Engineer: What is the target?

Analyst: It is the competence protein ComL from an unclassified Halomonas, possibly just one domain of it. The site is mostly helical, with a little loop, and mixes hydrophobic and charged side chains.

Engineer: The target sequence is: MTGKTARAAASRFIRLHPTHPQADYALYMRGLSSWQAGRFSLERLRLIDISKRDLGASRDAYTDFRELVSRYPDSEYAPDAQQRIIYLRNLLARHELHVADFYLRKGAYLAAVERGRWVVENFPEAEATRDALAVMVEGYLGLDMRDRAREVLQVLIENDPGNERLRGRTFRPQHVSAESLSA

The starting binder, a nanobody, is: QVQLVESGGGVVQPGRSLRLSCAASGSVSSIYTMGWYRQAPGKQRELVASIDKDGILKNYADSVKGRFTISRDNSKNTMYLQMNSLKPEDTAVYYCYAKAAAWTEGVIPYLYTYWGQGTQVTVSS

Backbone model:
């Protein structure tokens, strides 16, 4: 609530005064308000992995910090915003993978594959993206699409040969009742 | 599927500037990161600068911070490296690179790094 009010006030200021010397600060504060709203409770106590929650405020923060760096690249706040963008990108990618994992457990294999695909397409830089490949392999195994699973497995091996789901060139499903897959 | 062509290298005096260009062609929509590596004779290739797809996240080697600026013109699918205050230590072959995520038949991802052929930059009296 407080973050939403501060966001609205900052948005009005930036819209009305885009060349004001403090416009970069206003945009930074808009992003920080959304950042704090997305992190205000249980993650600080390490009780719940924040990436498993609805991340609307975190998506807003991601957008705000990207806008700051785009519009005001020389801002004194740009270095901090860039670090927060990297964090948020990884958080958002991890969230999609938690959703995909839920789909694997429920037998919704196509939905899991589509979520893994979305992560690779939208967050190829994120740490979690290599795990998205593993989700796709397992989702295709659940669909009994072993040839496609094998094709993605080759990509996983090439990009993350140390992935915990691999033993050598063999993939070990976690949720799906399927035989291990060798590349 | 992605071809990269560098240009703009040359011989310049210390303290002067050069602007390198890297034109991308082919499956350019699949590119998510572009950047520059350089390699001096007898040395390992080192990262100089990188830029994300939107031009927002930029990264620089410590040795070039404040002197080099990376940028991107999406309308021309071209990335630039503005090199100011050049030093003899900047002498190297500069290679453009691009990281791409592509899809075969919309279902199989490929994560690739593509390289240009390089352009020589020489900083000497």
């Amino acid at each position: 609530m407080t973050g939403k009010t501060a966001r609205a006030a900052a948005s009005r200021f930036i819209r009305l005064h885009p060349t004001h010397p403090q416009a970069d600060y206003a945009l930074y504060m808009r992003g920080l308000s959304s950042w704090q709203a997305g992190r205000f409770s249980l993650e600080r106590l390490r009780l719940i992995d924040i990436s498993k929650r609805d991340l609307g405020a975190s998506r807003d923060a991601y957008t705000d910090f990207r806008e700051l760096v785009s519009r005001y690249p020389d801002s004194e706040y740009a270095p901090d915003a860039q670090q927060r963008i990297i964090y948020l990108r990884n958080l958002l990618a991890r969230h999609e993978l938690h959703v995909a994992d839920f789909y694997l457990r429920k037998g919704a294999y196509l939905a899991a594959v589509e979520r893994g695909r979305w992560v690779v397409e939208n967050f190829p830089e994120a740490e979690a993206t290599r795990d998205a490949l593993a989700v796709m392999v397992e989702g295709y195994l659940g669909l009994d699409m072993r040839d496609r699973a094998r094709e993605v497995l080759q990509v996983l091996i090439e990009n993350d040969p140390g992935n915990e789901r691999l033993r050598g060139r063999t993939f070990r499903p976690q949720h799906v009742s399927a035989e291990s897959l060798s590349a | 599927q992605v071809q990269l062509v560098e240009s703009g290298g040359g011989v310049v005096q210390p303290g002067r500037s050069l602007r390198l260009s890297c034109a991308a062609s082919g499956s350019v929509s699949s590119i998510y990161t572009m950047g520059w590596y350089r390699q001096a004779p007898g040395k390992q290739r080192e990262l100089v600068a990188s830029i994300d797809k939107d031009g927002i996240l930029k990264n620089y080697a410590d040795s070039v911070k404040g002197r080099f600026t990376i940028s991107r013109d999406n309308s021309k699918n071209t990335m630039y490296l503005q090199m100011n205050s050049l030093k003899p230590e900047d002498t190297a072959v500069y290679y453009c690179y691009a990281k791409a995520a592509a899809w075969t038949e919309g279902v199989i991802p490929y994560l690739y790094t593509y390289w240009g052929q390089g352009t020589q930059v020489t900083v000497s009296s």

How do they meet?

Analyst: Numbering runs sequentially along each chain, with no antibody scheme. The binder's CDR1 touches the target's loop at P124 and E125, CDR2 meets helical residues from R66 to R89, and CDR3 covers a surface between R117 and N159. Every complex here is a model, so both structures and binding outcomes are predictions, not measurements.

Engineer: The first variant combines Y32N and W103Y. Binder Y32 rests against target P124 and E125, and W103 against target R117, V120 and E121. What happens?

Analyst: It is a predicted loss, and the binder cannot be placed reliably. Both mutations shrink an aromatic contact surface, which may matter, but their effects cannot be separated.

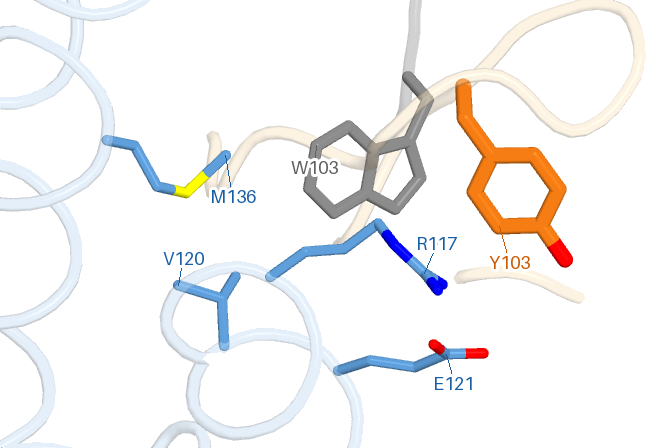
W103Y is shown near target R117, V120, E121 and M136, with the old side chain gray, the new one orange and target residues blue. The close-ups each come from a single predicted structure, whose polar contacts are dashed; the text follows the consensus of the predictions, so the two can differ.

Engineer: What about Y32G with D54V? Besides Y32's loop contact, this involves CDR2's D54, which forms a salt bridge with target R66.

Analyst: The modelled interface deteriorates sharply, leaving no trustworthy arrangement to inspect. Glycine removes the ring and valine removes the charge, so either could be responsible. The starting design remains the running best.

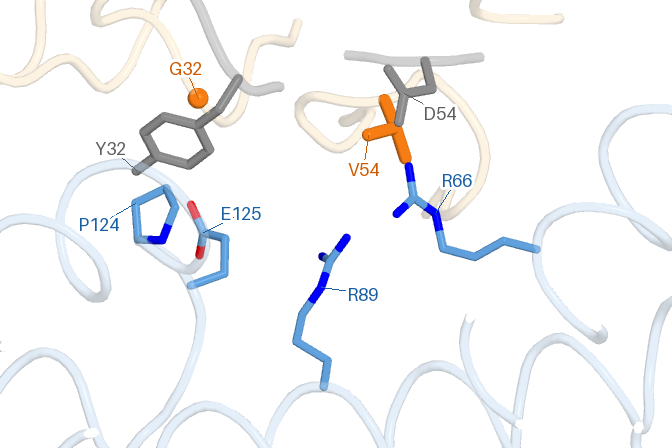
Y32G and D54V are shown with target R66, R89, P124 and E125.

Engineer: T104K changes a CDR3 threonine that has no consistent contact with the target. How does it fare?

Analyst: It brings a large predicted gain and becomes the running best. K104 forms a salt bridge with target E151, probably because lysine has the reach and positive charge that threonine lacks. The gain comes even though binder D52 loses its salt bridge with target R89.

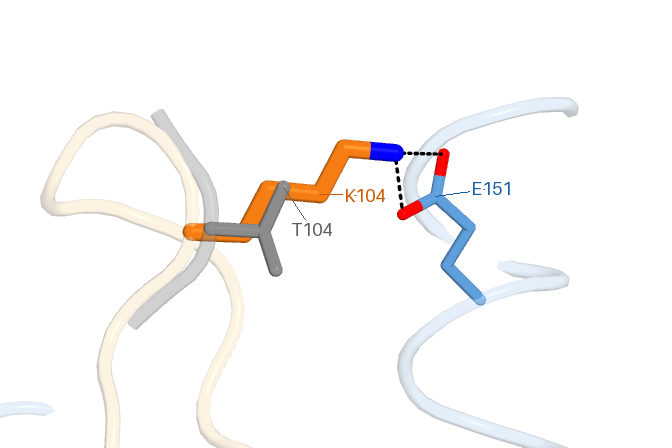
T104K is shown with target E151.

Engineer: And I108G, where the isoleucine lies against target R148 and E151?

Analyst: The modelled interaction gets much weaker. G108 makes no lasting contact, and its neighbours shift: binder G106 moves its backbone hydrogen bond from target R117 to R148, and V107 moves from target R148 to E151. The isoleucine probably both fills space and holds the loop in position.

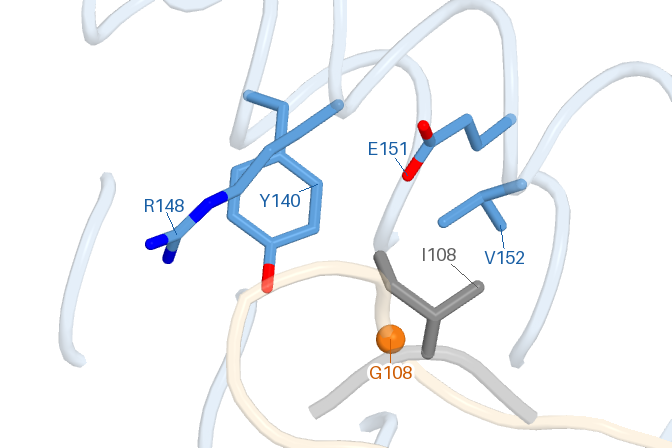
I108G is shown with target Y140, R148, E151 and V152.

Engineer: Binder L111 touches target V155 and N159. What does L111F do?

Analyst: The prediction is essentially unchanged, so the mutation is not kept. The ring retains those contacts and reaches target V120, T129 and L133, while binder D52 regains target R89. The extra contacts bring no evident benefit.

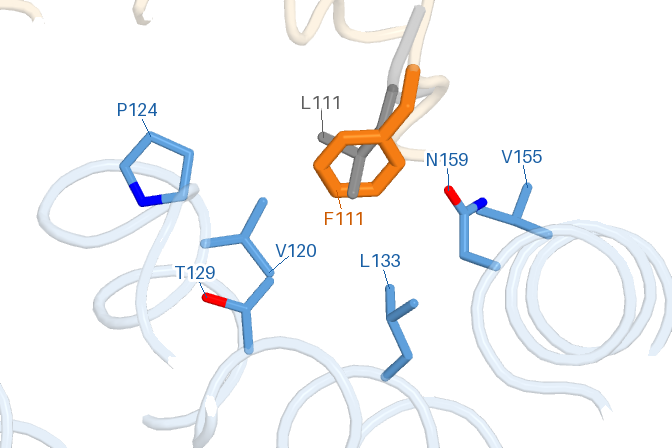
L111F is shown with target V120, P124, T129, L133, V155 and N159.

Engineer: In CDR2, I56 contacts target R66, V69 and S70, and L57 contacts target Q82 and I85. Suppose we take I56Y and L57Y together.

Analyst: The modelled interface deteriorates. Y56 keeps target V69 and meets Q82, including through a backbone hydrogen bond, but leaves R66 and S70. Y57 shifts to target I86. The paired rings may be too bulky to sit where the aliphatic side chains do, though neither is tested alone.

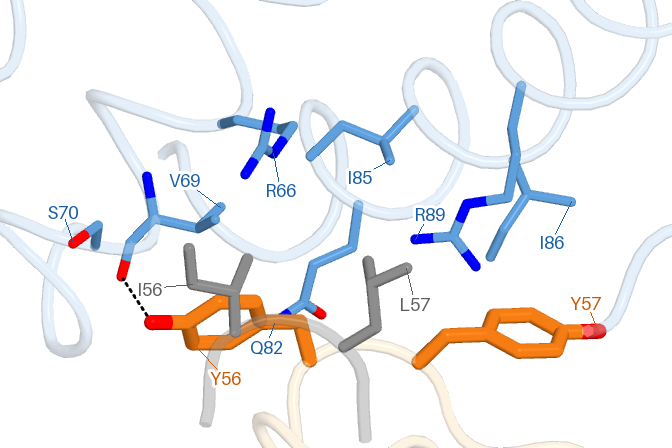
I56Y and L57Y are shown with target R66, V69, S70, Q82, I85, I86 and R89.

Engineer: How about V107L with L111F? V107 leans on target R148 and hydrogen-bonds through its backbone to target Y140, while L111 touches target V155 and N159.

Analyst: The modelled interaction gets stronger, and both mutations enter the running best. L107 keeps valine's contacts, and F111 meets target V120, T129, L133 and V155. Binder W103 also reaches target M136, and binder E105 forms a salt bridge with target R148. Since L111F alone makes no difference, leucine or the pairing may help seat the loop.

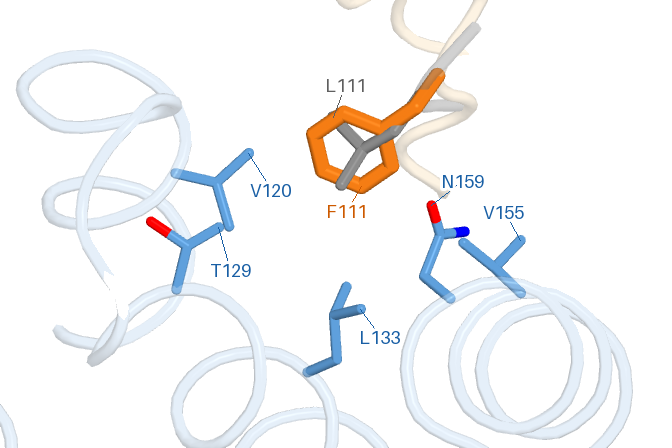
L111F is shown with target V120, T129, L133, V155 and N159.

Engineer: Now consider Y32F with I108G. Y32 still sits on target P124 and E125, and I108 contacts target R148, E151 and V152.

Analyst: The predicted loss is large, and the binding arrangement becomes uncertain. I108G is damaging by itself in the earlier variant, so it is the likelier cause. This says little about Y32's hydroxyl.

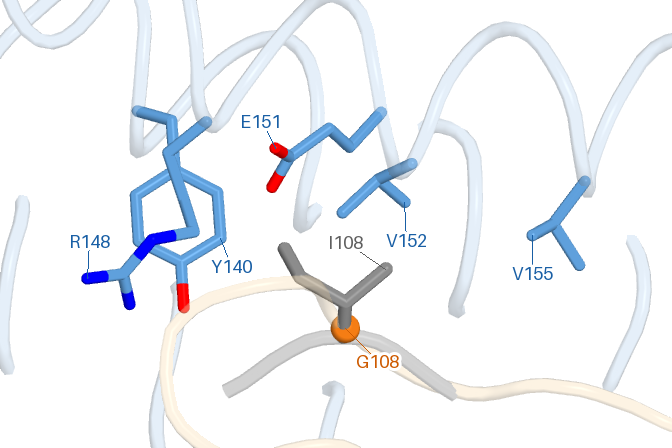
I108G is shown with target Y140, R148, E151, V152 and V155.

Engineer: What comes of P109Y, given that the proline rests on target M136?

Analyst: The modelled interface deteriorates badly. Y109 lies against target V120 and E121 instead. Binder W103 loses target V120, and the salt bridges from binder K104 and E105 disappear. Proline's compact ring and constrained backbone probably maintain a loop shape that tyrosine disrupts.

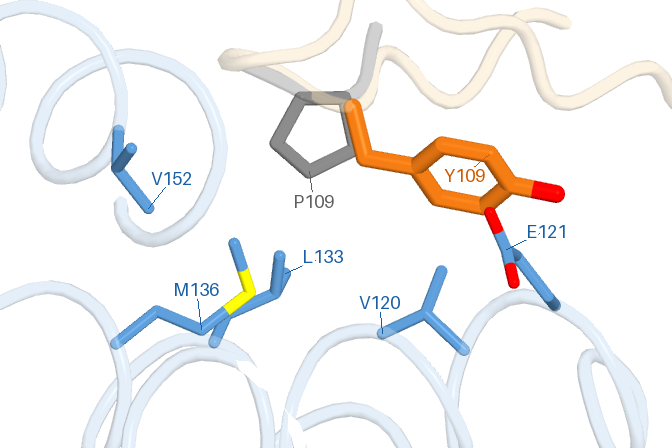
P109Y is shown with target V120, E121, L133, M136 and V152.

Engineer: Binder G106 makes a backbone hydrogen bond to target R117. What about G106D?

Analyst: The modelled interaction holds level, and the running best stands. Aspartate keeps the hydrogen bond and adds a salt bridge with R117. The cost of stripping water from the charges, or of losing glycine's flexibility, may cancel the benefit.

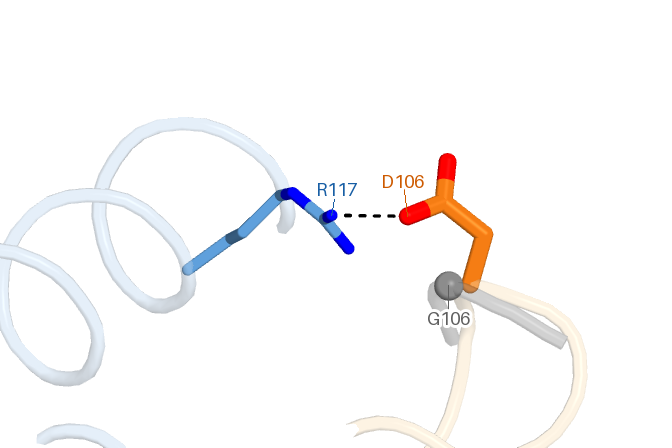
G106D is shown with target R117.

Engineer: F111Y adds a hydroxyl to the ring that contacts target V120, T129, L133 and V155. What is the result?

Analyst: A predicted loss. Y111 keeps target L133 and V155 and touches N159, but leaves V120 and T129. Since leucine and phenylalanine both suit this position, the polar hydroxyl probably fits poorly in the largely hydrophobic patch.

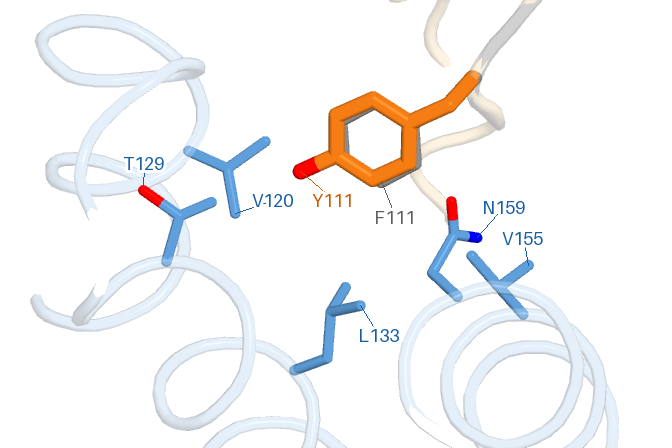
F111Y is shown with target V120, T129, L133, V155 and N159.

Engineer: Take L107K with Y110W. L107 touches target R148 and bonds through its backbone to target Y140, while Y110 rests on target V155.

Analyst: Here the modelled interaction gets far weaker. K107 puts a positive charge beside target R148 and loses the Y140 bond, and binder E105 loses its salt bridge. W110 still touches target V155. Charge repulsion is a plausible cause, but the tryptophan may contribute.

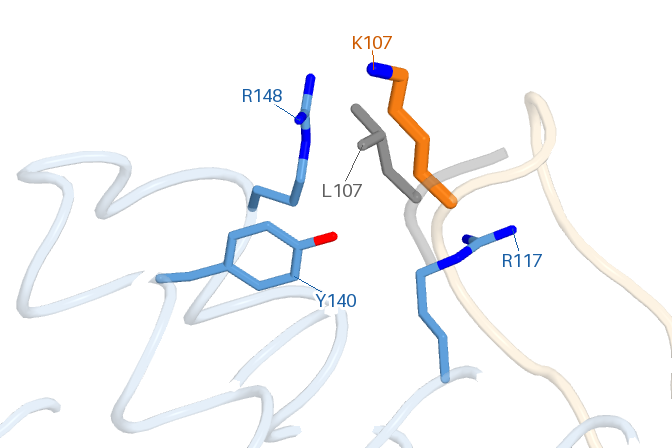
L107K is shown with target R117, Y140 and R148.

Engineer: What does A101L do, at a CDR3 alanine with no regular target contact?

Analyst: The modelled interface improves, making this the running best. L101 reaches target V120, apparently filling hydrophobic space that alanine leaves open. Binder P109 also meets V120 as F111 leaves it, and binder W103 gains a hydrogen bond to target E121.

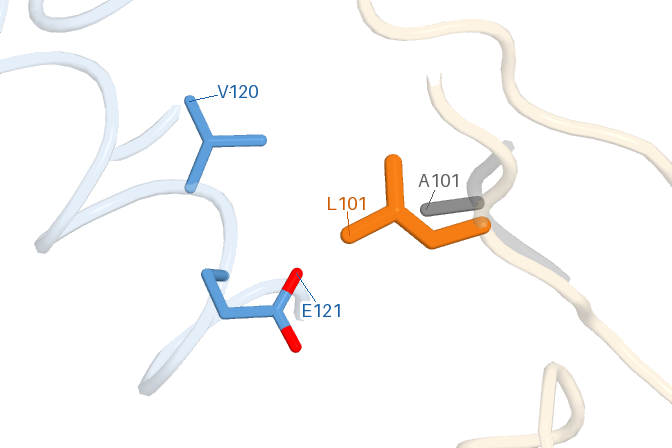
A101L is shown with target V120 and E121.

Engineer: Binder Y110 now hydrogen-bonds to target E151 as well as touching V155. How does Y110K compare?

Analyst: There is no clear predicted gain or loss, and it is not kept. K110 has no persistent contact, and binder P109 and F111 lose target V120 and L133, respectively. A new salt bridge between binder K99 and target E125 may compensate.

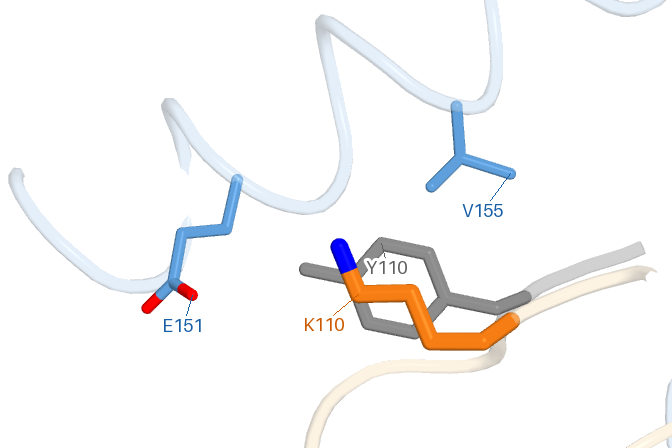
Y110K is shown with target E151 and V155.

Engineer: And E105D, shortening the binder side chain that forms a salt bridge with target R148?

Analyst: The modelled interface is about as good as before, so E105 stays. Aspartate keeps the bridge and lies against R148, although binder K104 now sits near that positive charge. Either acid seems able to serve here.

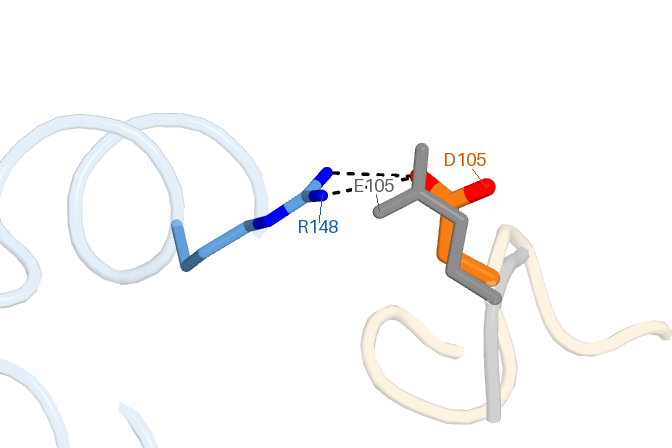
E105D is shown with target R148.

Engineer: L107V restores the starting residue at the position contacting target Y140 and R148. What follows?

Analyst: Predicted binding is much the same, and L107 stays. Valine keeps both contacts. Binder W103 loses target M136 and E105 loses its bridge, while F111 gains target N159. Leucine is evidently dispensable with L101 present, which cautions against crediting it alone for the earlier gain.

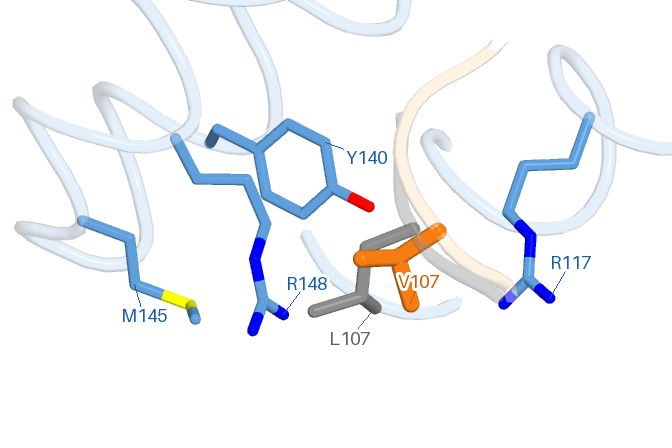
L107V is shown with target R117, Y140, M145 and R148.

Engineer: Binder K99 has no stable target contact in the running best. What about K99F?

Analyst: The modelled interaction is neither clearly stronger nor weaker, so K99 stays. F99 settles against target P124 and E125, binder Y32 hydrogen-bonds to target E121, and F111 regains target V120. The contacts do not explain why no gain follows.

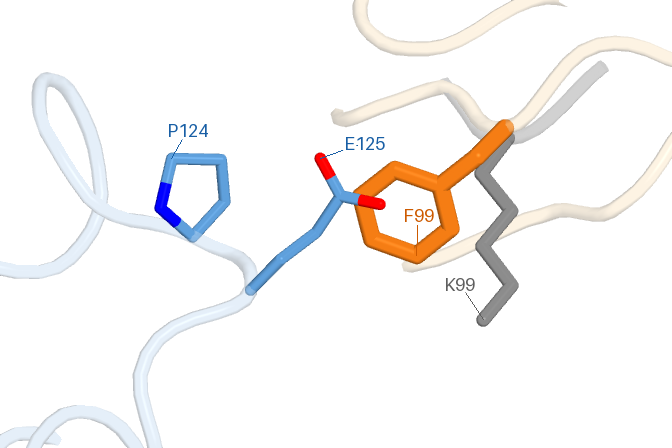
K99F is shown with target P124 and E125.

Engineer: What about I108N with Y110K? I108 lies against target R148, E151 and V152, and Y110 contacts target E151 and V155.

Analyst: That gives a predicted loss. N108 hydrogen-bonds to target Y140 and E151 and keeps V152, but leaves R148, while K110 only grazes target V155. Binder W103 loses target M136 and its hydrogen bond to E121. Since Y110K alone is neutral, suspicion falls on asparagine, whose polar bonds may not replace isoleucine's hydrophobic bulk.

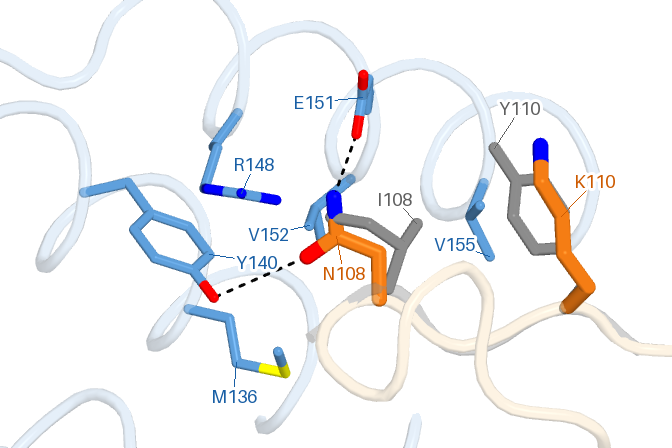
I108N and Y110K are shown with target M136, Y140, R148, E151, V152 and V155.

Engineer: Which design is best overall?

Analyst: The one carrying A101L, T104K, V107L and L111F, all in CDR3. It shows a large predicted gain over the start, with a confidently modelled interface.

Its sequence is: QVQLVESGGGVVQPGRSLRLSCAASGSVSSIYTMGWYRQAPGKQRELVASIDKDGILKNYADSVKGRFTISRDNSKNTMYLQMNSLKPEDTAVYYCYAKALAWKEGLIPYFYTYWGQGTQVTVSS

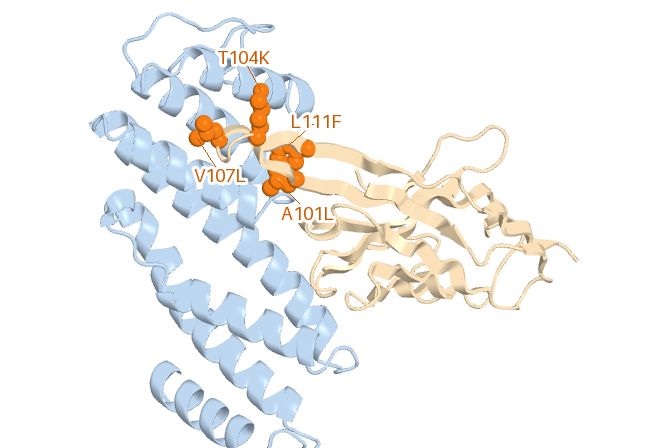
The final complex is shown with the target pale blue, the binder pale orange and the side chains that differ from the start as orange spheres.

Engineer: So what does this target want from a binder?

Analyst: The predictions favor a CDR3 that combines hydrophobic fit with well-placed charge. They support lysine at binder position 104 facing target E151, leucine at 101 against target V120, isoleucine at 108 against target R148, E151 and V152, and proline at 109 by target M136. Position 107 accepts leucine or valine, 105 takes either acid opposite target R148, and 111 suits phenylalanine or leucine.

Binder Y32, W103, D54, I56 and L57 also carry contacts and look worth keeping, though they are changed only in combinations. The predictions discourage glycine and probably asparagine at 108, tyrosine at 109 or 111, paired tyrosines at 56 and 57, and probably a positive charge at 107 beside target R148. Added contacts, even salt bridges, do not by themselves guarantee a predicted gain.